The starting design was an 83-residue minibinder that laid two helices against its target, a chemotaxis phosphatase CheX-like domain-containing protein from Actinomycetota.

Target sequence: MSVEVDVDENDLAEMVEQVWESYLDPEGVSPLMQTYDENQPSEVHSSVSITGSWTGHIVYASSRAAAQRAAAAFLAMELDEVSEEDISDTLGELANIVGGNVKAMLPPGSQLSLPQVVLAPESSARYPNTERISGVYGLWEGEPVSISMWQSSTDTKEEGA

Starting binder sequence: DIFEDFLENFASQFAFLERARERALEEAKKGGSPEDREKYRRRAERLREMIERMADSFRNFMPRFLRRRRRRRRRRRFRRRRR

Modelled complex:
């Protein structure tokens, strides 16, 4: 019995397009313009962990300005009304949305964690014994945004049984 | 089950936006200037519109997502067999 647990860059890109269409840019006037630049900077991030039949992390990262724009769009607020709590709530929910979609593609028996949000400028997601297997990197109104998927090496060794 | 997972994810998104909409309506009721009250009512209305768009998107996204997942699995299996 072979179970395909592979979520590739195209799958992730489709999930990201859904986020823009539904929440961040429903009128289609400010799309995320993919750059494919894995080294683009980020200042803030949020993540969720998946454990069980597959173990890994989903990371949403961006500049603070893009995060503020996301919160304004997501919560229907003006940019100057957005608080740090609003940004944290929005980034957490964006990680939940993408993480939930990834979980839906996995075999049964996976669980999704609560999101972790880091707004510190020097932050970067570091997950020992994982590797990035997919990522969407782009500019939104000139600001960097990325969504990436990180797999634990343990789950990779268990596929195929 | 794939369908149950999408429904749970959708319900979570719905609850998040609905809480934000309810908070805006509560702010509109607290008083303050007429200008503030109207601002929060407009925010609540925009959130209601987003919830409706999300419901429409869910109806379209799930069938499309499931078809793409099936096509991807078939393409990967086909390429392996040609090797």
């Amino acid at each position: 019995m072979s179970v395909e647990v592979d979520v590739d860059e195209n799958d992730l890109a489709e999930m990201v397009e859904q986020v823009w269409e539904s929440y961040l840019d429903p009128e289609g006037v400010s799309p995320l313009m993919q750059t494919y630049d894995e080294n683009q900077p980020s200042e803030v991030h949020s993540s969720v962990s998946i454990t069980g039949s597959w173990t890994g992390h989903i990371v949403y990262a961006s500049s603070r300005a893009a995060a503020q724009r996301a919160a304004a769009a997501f919560l229907a607020m003006e940019l100057d009304e957005v608080s740090e709590e609003d940004i944290s709530d929005t980034l957490g929910e964006l990680a939940n949305i993408v993480g939930g979609n990834v979980k839906a593609m996995l075999p049964p028996g996976s669980q999704l964690s609560l999101p972790q949000v880091v707004l510190a400028p020097e932050s970067s997601a570091r997950y020992p014994n994982t590797e990035r297997i997919s990522g969407v990197y782009g500019l939104w109104e000139g600001e960097p945004v990325s969504i990436s998927m990180w797999q634990s090496s343990t789950d990779t060794k268990e596929e195929g049984a | 089950d794939i369908f149950e997972d999408f429904l749970e994810n959708f319900a979570s998104q719905f609850a998040f936006l609905e809480r934000a909409r309810e908070r805006a309506l509560e702010e509109a009721k607290k008083g303050g200037s007429p200008e503030d009250r109207e601002k929060y009512r407009r925010r609540a209305e925009r959130l209601r519109e987003m919830i409706e768009r999300m419901a429409d998107s869910f109806r379209n996204f799930m069938p499309r997502f499931l078809r793409r997942r099936r096509r991807r699995r078939r393409r990967r299996r086909f390429r392996r067999r040609r090797r």

Target and binder were modelled together, so every structure and outcome here was computed, not measured.

The binder's first helix ran along the target's helical face from Asp89 to Ala104. Its second helix stretched from the target's Glu81, past Phe74 and Tyr23, to the acidic residues near the target's N-terminus, which it met with a tail of arginines. Each round mutated the running best, initially this design, and was compared with it.

Round 1 made p.Phe16Trp in the first helix and came out behind in the prediction. Phenylalanine had rested against the target's Phe74, Leu75, Asp89 and Glu93, and tryptophan touched the same residues. The bigger ring thus found no new partner, while the binder's Asp5 lost its salt bridge to the target's Lys103. Phe16 was kept.

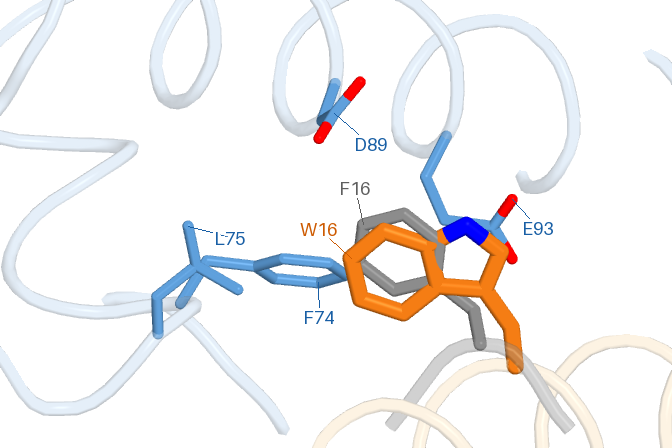
The p.Phe16Trp mutation, with the old side chain in gray, the new in orange, and the target's Phe74, Leu75, Asp89 and Glu93 in blue. These views use one predicted model apiece and draw its polar contacts as dashes; the description keeps to bonds found in a majority of the models.

Round 2 introduced p.Gln13Arg, a turn earlier on that helix, and the prediction put it behind. Like glutamine, arginine hydrogen-bonded to the target's Tyr23 and touched Ile97, and it also leaned on the tyrosine. A long, charged side chain may suit this partly hydrophobic site poorly, though the local contacts showed no clear defect. Gln13 stayed.

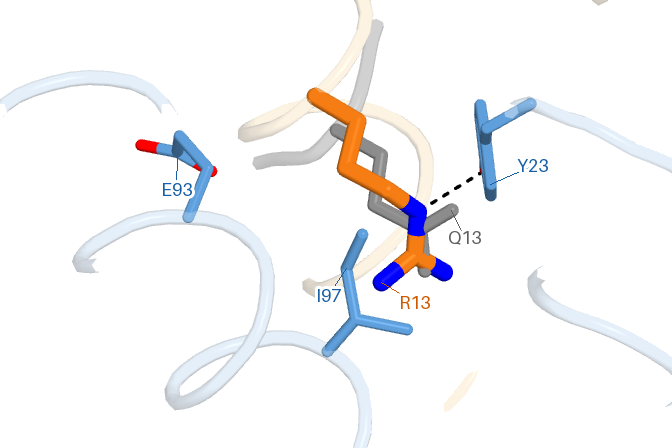
Position 13 in p.Gln13Arg, beside the target's Tyr23, Glu93 and Ile97.

In round 3, p.Met54Ala in the second helix came out ahead in the prediction. Alanine still reached the target's Tyr23, as methionine had. A methyl group may be all that this spot needs, letting the helix settle without having to accommodate a flexible chain. Despite some contacts lost elsewhere, this design became the running best.

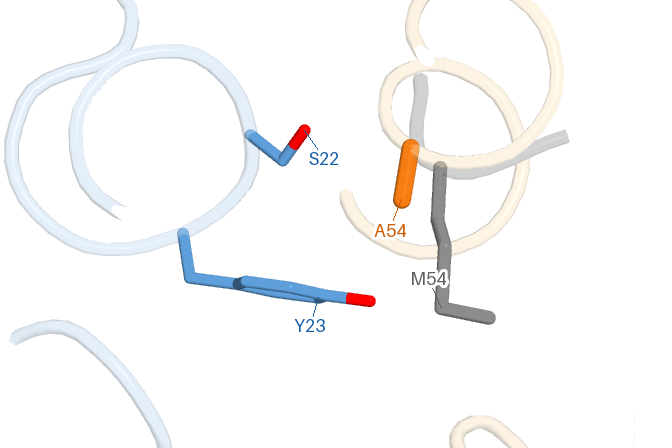
The p.Met54Ala site with the target's Ser22 and Tyr23.

Round 4, p.Asn9Ser in the first helix, fell behind in the prediction. Asparagine had lain against the target's Gly100 and hydrogen-bonded to Asn101. The shorter serine kept only the glycine contact, and the missing bond was a plausible cost. The mutation was dropped.

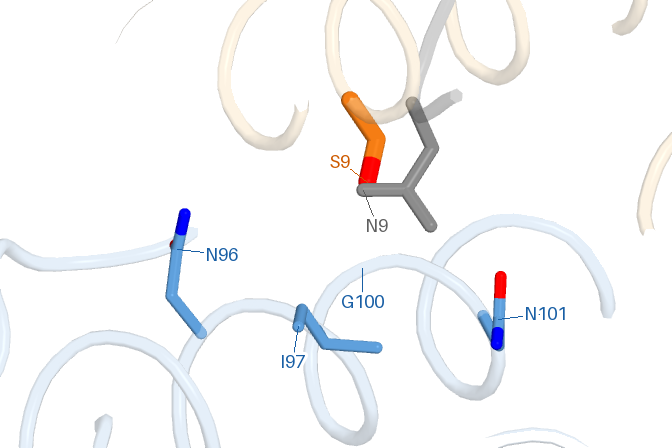
The p.Asn9Ser mutation facing the target's Asn96, Ile97, Gly100 and Asn101.

With p.Arg76His in the tail of the second helix, round 5 came out behind in the prediction. In the running best, this arginine formed a salt bridge with the target's Asp8. Histidine, shorter and mostly uncharged, made no lasting contact, suggesting that this acidic loop called for reach and positive charge. Arg76 remained.

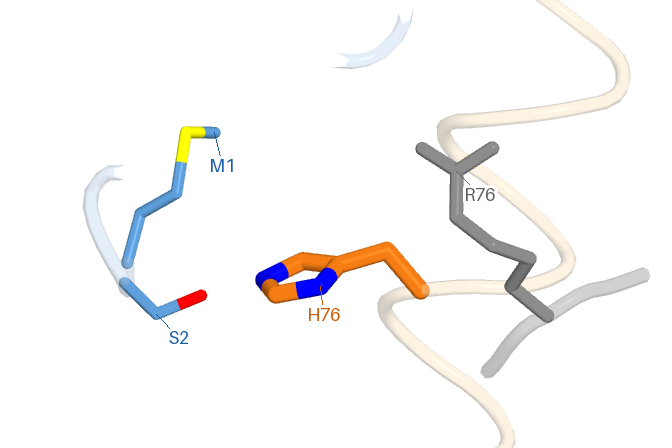
The p.Arg76His site and the target's Met1 and Ser2, with the old binder superimposed on the new pose.

Round 6 combined p.Met50Lys and p.Ser57Val, both in the second helix, and came out ahead in the prediction. Methionine had touched the target's Tyr23 and Phe74. Lysine kept the Phe74 contact and added hydrogen bonds to the backbone of Tyr23 and Ala73, as its hydrocarbon stem and amino tip allow. Valine, which favors a helix more than serine does, traded a hydrogen bond to the target's Ser22 for close contact with Glu21 and Ser22. Neither mutation could be credited alone, and both entered the running best.

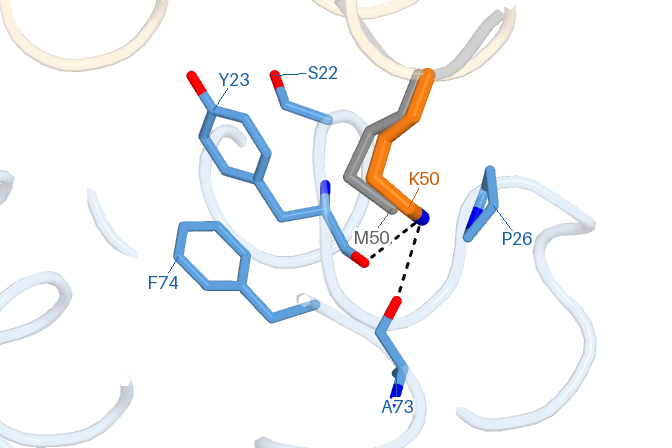
The p.Met50Lys mutation among the target's Ser22, Tyr23, Pro26, Ala73 and Phe74.

Round 7 paired p.Phe6Leu with p.Asn9Ser in the first helix, and the prediction placed the pair behind. Phenylalanine had covered the target's Asn101, Ala104 and Met105, whereas leucine reached only Ala104. Serine gave up the hydrogen bonds to Asn101 and the Ile97 backbone, merely grazing that surface. Either shortening could have mattered, and neither was kept.

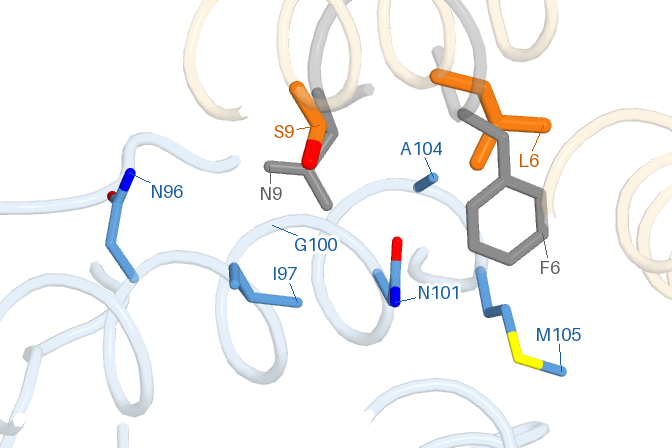
The p.Phe6Leu and p.Asn9Ser mutations opposite the target's Ile97, Gly100, Asn101, Ala104 and Met105.

In round 8, p.Arg46Leu in the second helix came out about level in the prediction. A hydrogen bond to the backbone of the target's Ala76 gave way to nonpolar contact with the same loop residue. The two interactions appeared interchangeable, and the running best kept arginine.

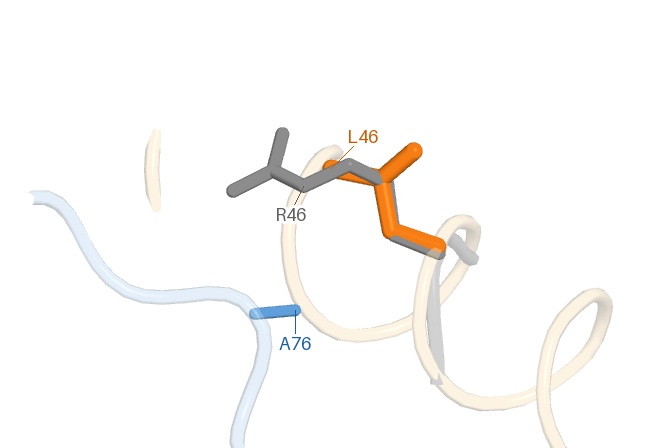
The p.Arg46Leu site next to the target's Ala76.

Round 9 made p.Gln13Leu and came out far behind in the prediction. Leucine touched the target's Tyr23 and Phe74, but could not hydrogen-bond to the tyrosine and no longer met Ile97. The binder's neighboring Leu17 also lost contact with both aromatic rings. Since arginine had kept the hydrogen bond and still trailed, the site seemed to need glutamine's size and neutrality as well as its polarity. Gln13 was retained.

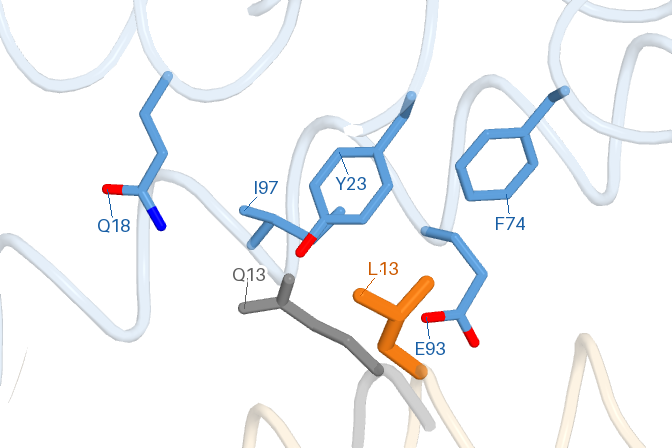
The p.Gln13Leu mutation with the target's Gln18, Tyr23, Phe74, Glu93 and Ile97.

Round 10 brought p.Ala54Ser and p.Arg68Lys into the second helix and landed behind in the prediction. Serine preserved alanine's contact with the target's Tyr23. Lysine formed salt bridges with the target's Asp11 and Glu14, where arginine had only brushed Glu14, but the binder's Arg72 and Arg76 lost their bridges to Glu14 and Asp8. The cost could have come from this reshuffling or from serine's weaker preference for a helix. Both mutations were discarded.

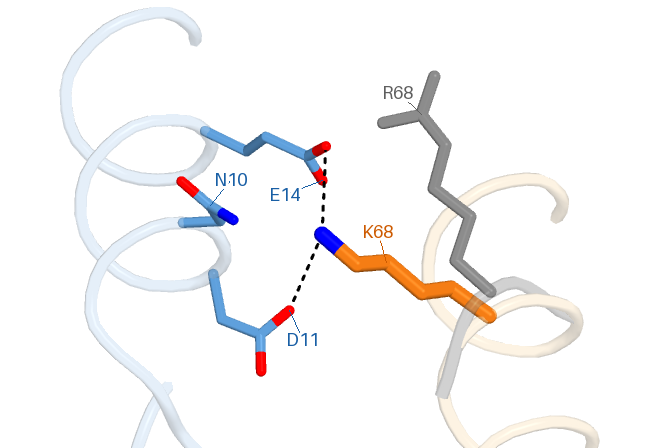
The p.Arg68Lys site near the target's Asn10, Asp11 and Glu14, with the old binder overlaid on the new pose.

Round 11, p.Phe6Glu in the first helix with p.Arg46Phe in the second, came out far behind in the prediction. Glutamate abandoned the target's Asn101 and Met105 and scarcely reached Ala104. Phenylalanine at 46 replaced the backbone hydrogen bond to the target's Ala76 with nonpolar contact, as leucine had done harmlessly. That made the charge on a largely nonpolar patch at position 6 the likelier cause, although it was not tested alone. The running best stood.

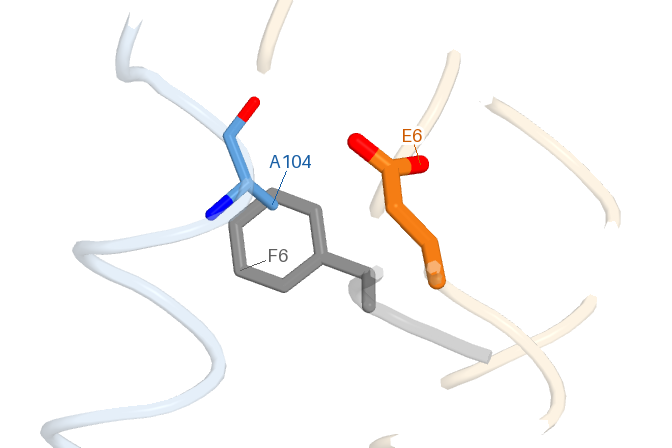
The p.Phe6Glu site and the target's Ala104, with the old binder superimposed on the new pose.

In round 12, p.Phe65Met in the second helix moved ahead in the prediction. Methionine kept the ring's contacts with the target's Asp11, Glu14 and Met105 and added Met15. Its flexible chain probably fitted between the two target methionines better than a rigid ring. Elsewhere, the binder's Asp5 and Arg53 gained salt bridges to the target's Lys103 and Glu21. This became the running best.

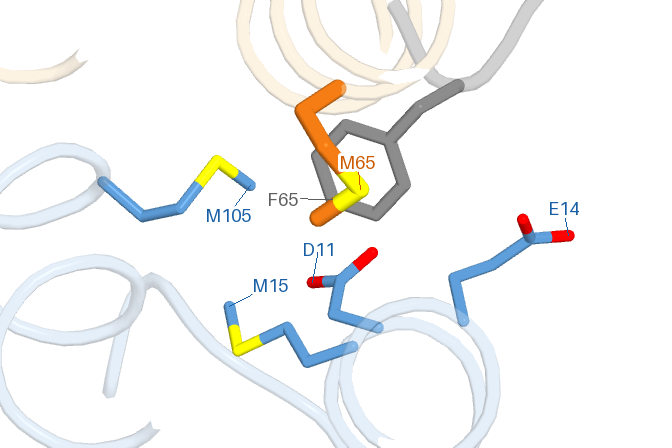
The p.Phe65Met mutation amid the target's Asp11, Glu14, Met15 and Met105.

Round 13 joined p.Ile2Thr to p.Asn9Ser in the first helix and finished roughly even in the prediction. Threonine, like isoleucine, hardly reached the target's Ala104. Serine lost the bond to the Ile97 backbone but this time held both the Gly100 contact and the hydrogen bond to Asn101. The earlier serine designs had lacked that Asn101 bond and trailed, hinting that it mattered. Neither mutation was adopted.

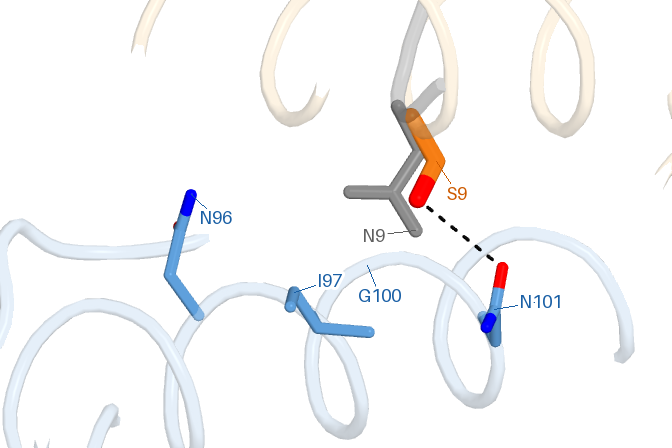
The p.Asn9Ser site alongside the target's Asn96, Ile97, Gly100 and Asn101.

Round 14, p.Arg68Ser in the second helix, left the prediction essentially unchanged. Arginine now bridged to the target's Asp8 and Asp11 and touched Asn10, while serine offered just a hydrogen bond to Asp11. The binder's Arg72 engaged the same aspartates, which may have made the charge at 68 dispensable. The running best kept Arg68.

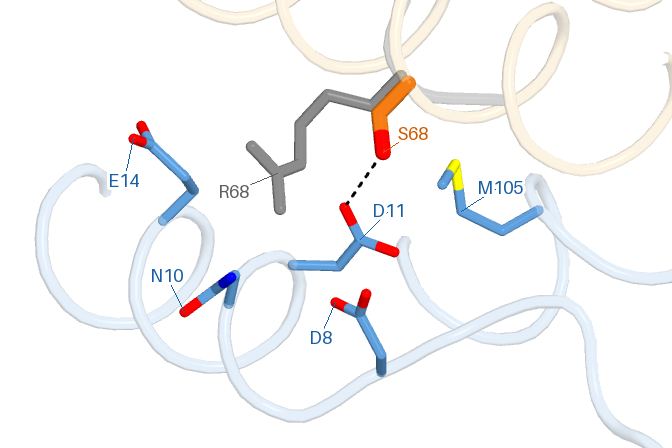
The p.Arg68Ser mutation with the target's Asp8, Asn10, Asp11, Glu14 and Met105.

Round 15 made p.Lys50Met and p.Arg53His in the second helix and came out about level in the prediction. Methionine touched the target's Tyr23 and Phe74 without lysine's backbone hydrogen bonds. Histidine lost the salt bridge to the target's Glu21 and the hydrogen bond to Pro26, but still bonded to the Glu21 backbone and rested against Ser22 and Pro26. Neither positive charge seemed essential, and the pair was not carried forward.

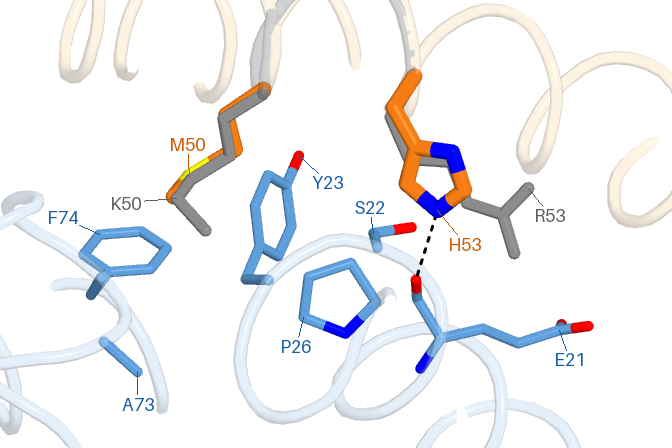
The p.Lys50Met and p.Arg53His mutations against the target's Glu21, Ser22, Tyr23, Pro26, Ala73 and Phe74.

In round 16, p.Phe61Lys in the second helix fell far behind in the prediction. The ring had sat against the target's Met15, Gln18 and Asn101. Lysine left them all for a salt bridge with Glu21, and the binder's Phe6, Lys50 and Met65 also lost contacts. An ion pair apparently could not make up for vacating this site, so Phe61 stayed.

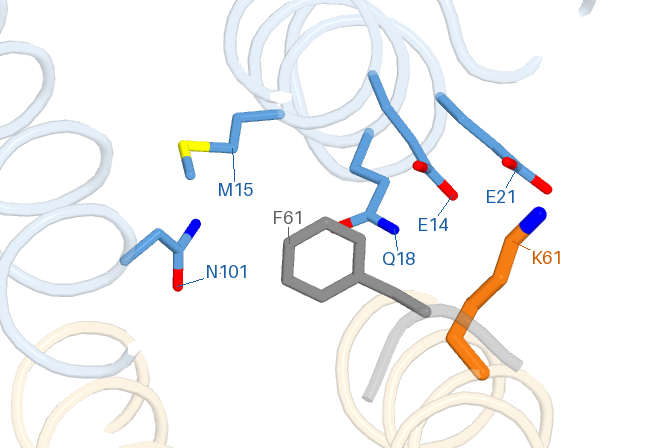
The p.Phe61Lys site with the target's Glu14, Met15, Gln18, Glu21 and Asn101.

Round 17 combined p.Lys50Asn and p.Arg72Lys in the second helix, and the prediction was about even. Asparagine retained only the hydrogen bond to the target's Ala73 backbone, again suggesting a tolerant position. Lysine at 72 reproduced arginine's contacts with the target's Asp6 and its salt bridges to Asp8 and Asp11, so either basic residue appeared to serve. The running best was unchanged.

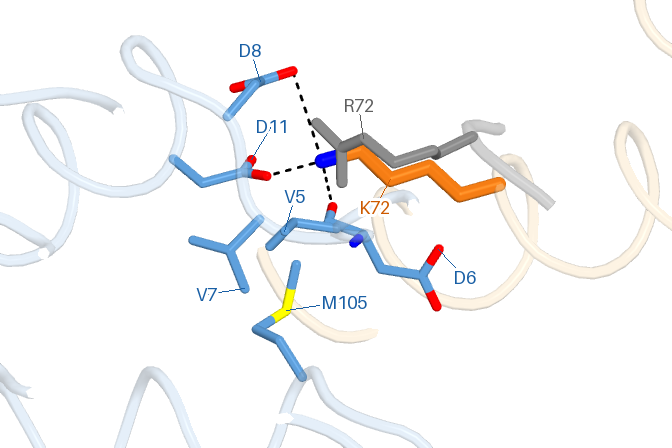
The p.Arg72Lys mutation near the target's Asp6, Val7, Asp8 and Asp11.

The best design overall was that of round 12, carrying p.Met50Lys, p.Met54Ala, p.Ser57Val and p.Phe65Met. It came out far ahead of the start in the prediction, with a confidently modelled interface.

Final binder sequence: DIFEDFLENFASQFAFLERARERALEEAKKGGSPEDREKYRRRAERLREKIERAADVFRNFMPRMLRRRRRRRRRRRFRRRRR

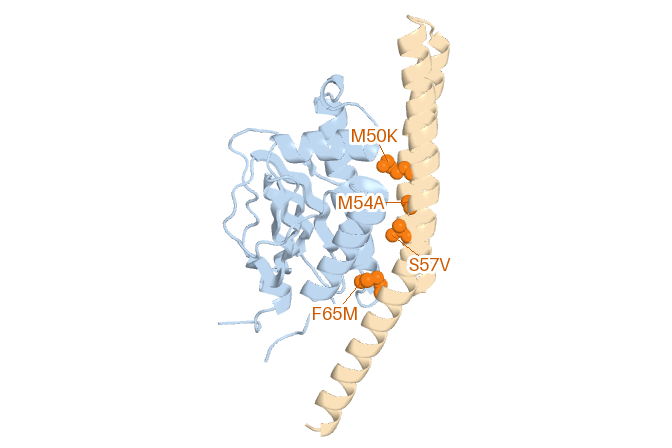
The whole final complex, with the target in pale blue, the binder in pale orange and the side chains that differ from the start as orange spheres.

For this target, the predictions favored phenylalanine at binder positions 6 and 61, covering the target's surface around Met15, Asn101 and Met105, with a flexible methionine at 65. Around the target's Tyr23 and Phe74 they favored phenylalanine at 16, a neutral, hydrogen-bonding glutamine at 13 and a small alanine at 54. Lysine at 50 and valine at 57 were favored as a pair, and asparagine at 9 kept the bond to the target's Asn101 more reliably than serine. The target's acidic N-terminal region suited a basic tail, notably arginine at 76, while positions 2, 46, 50, 53, 68 and 72 appeared to allow some variation. The predictions argued against charge at 6, 13 or 61, a purely nonpolar residue at 13 and extra bulk at 16, and gave no reason to trade a well-seated ring for a salt bridge.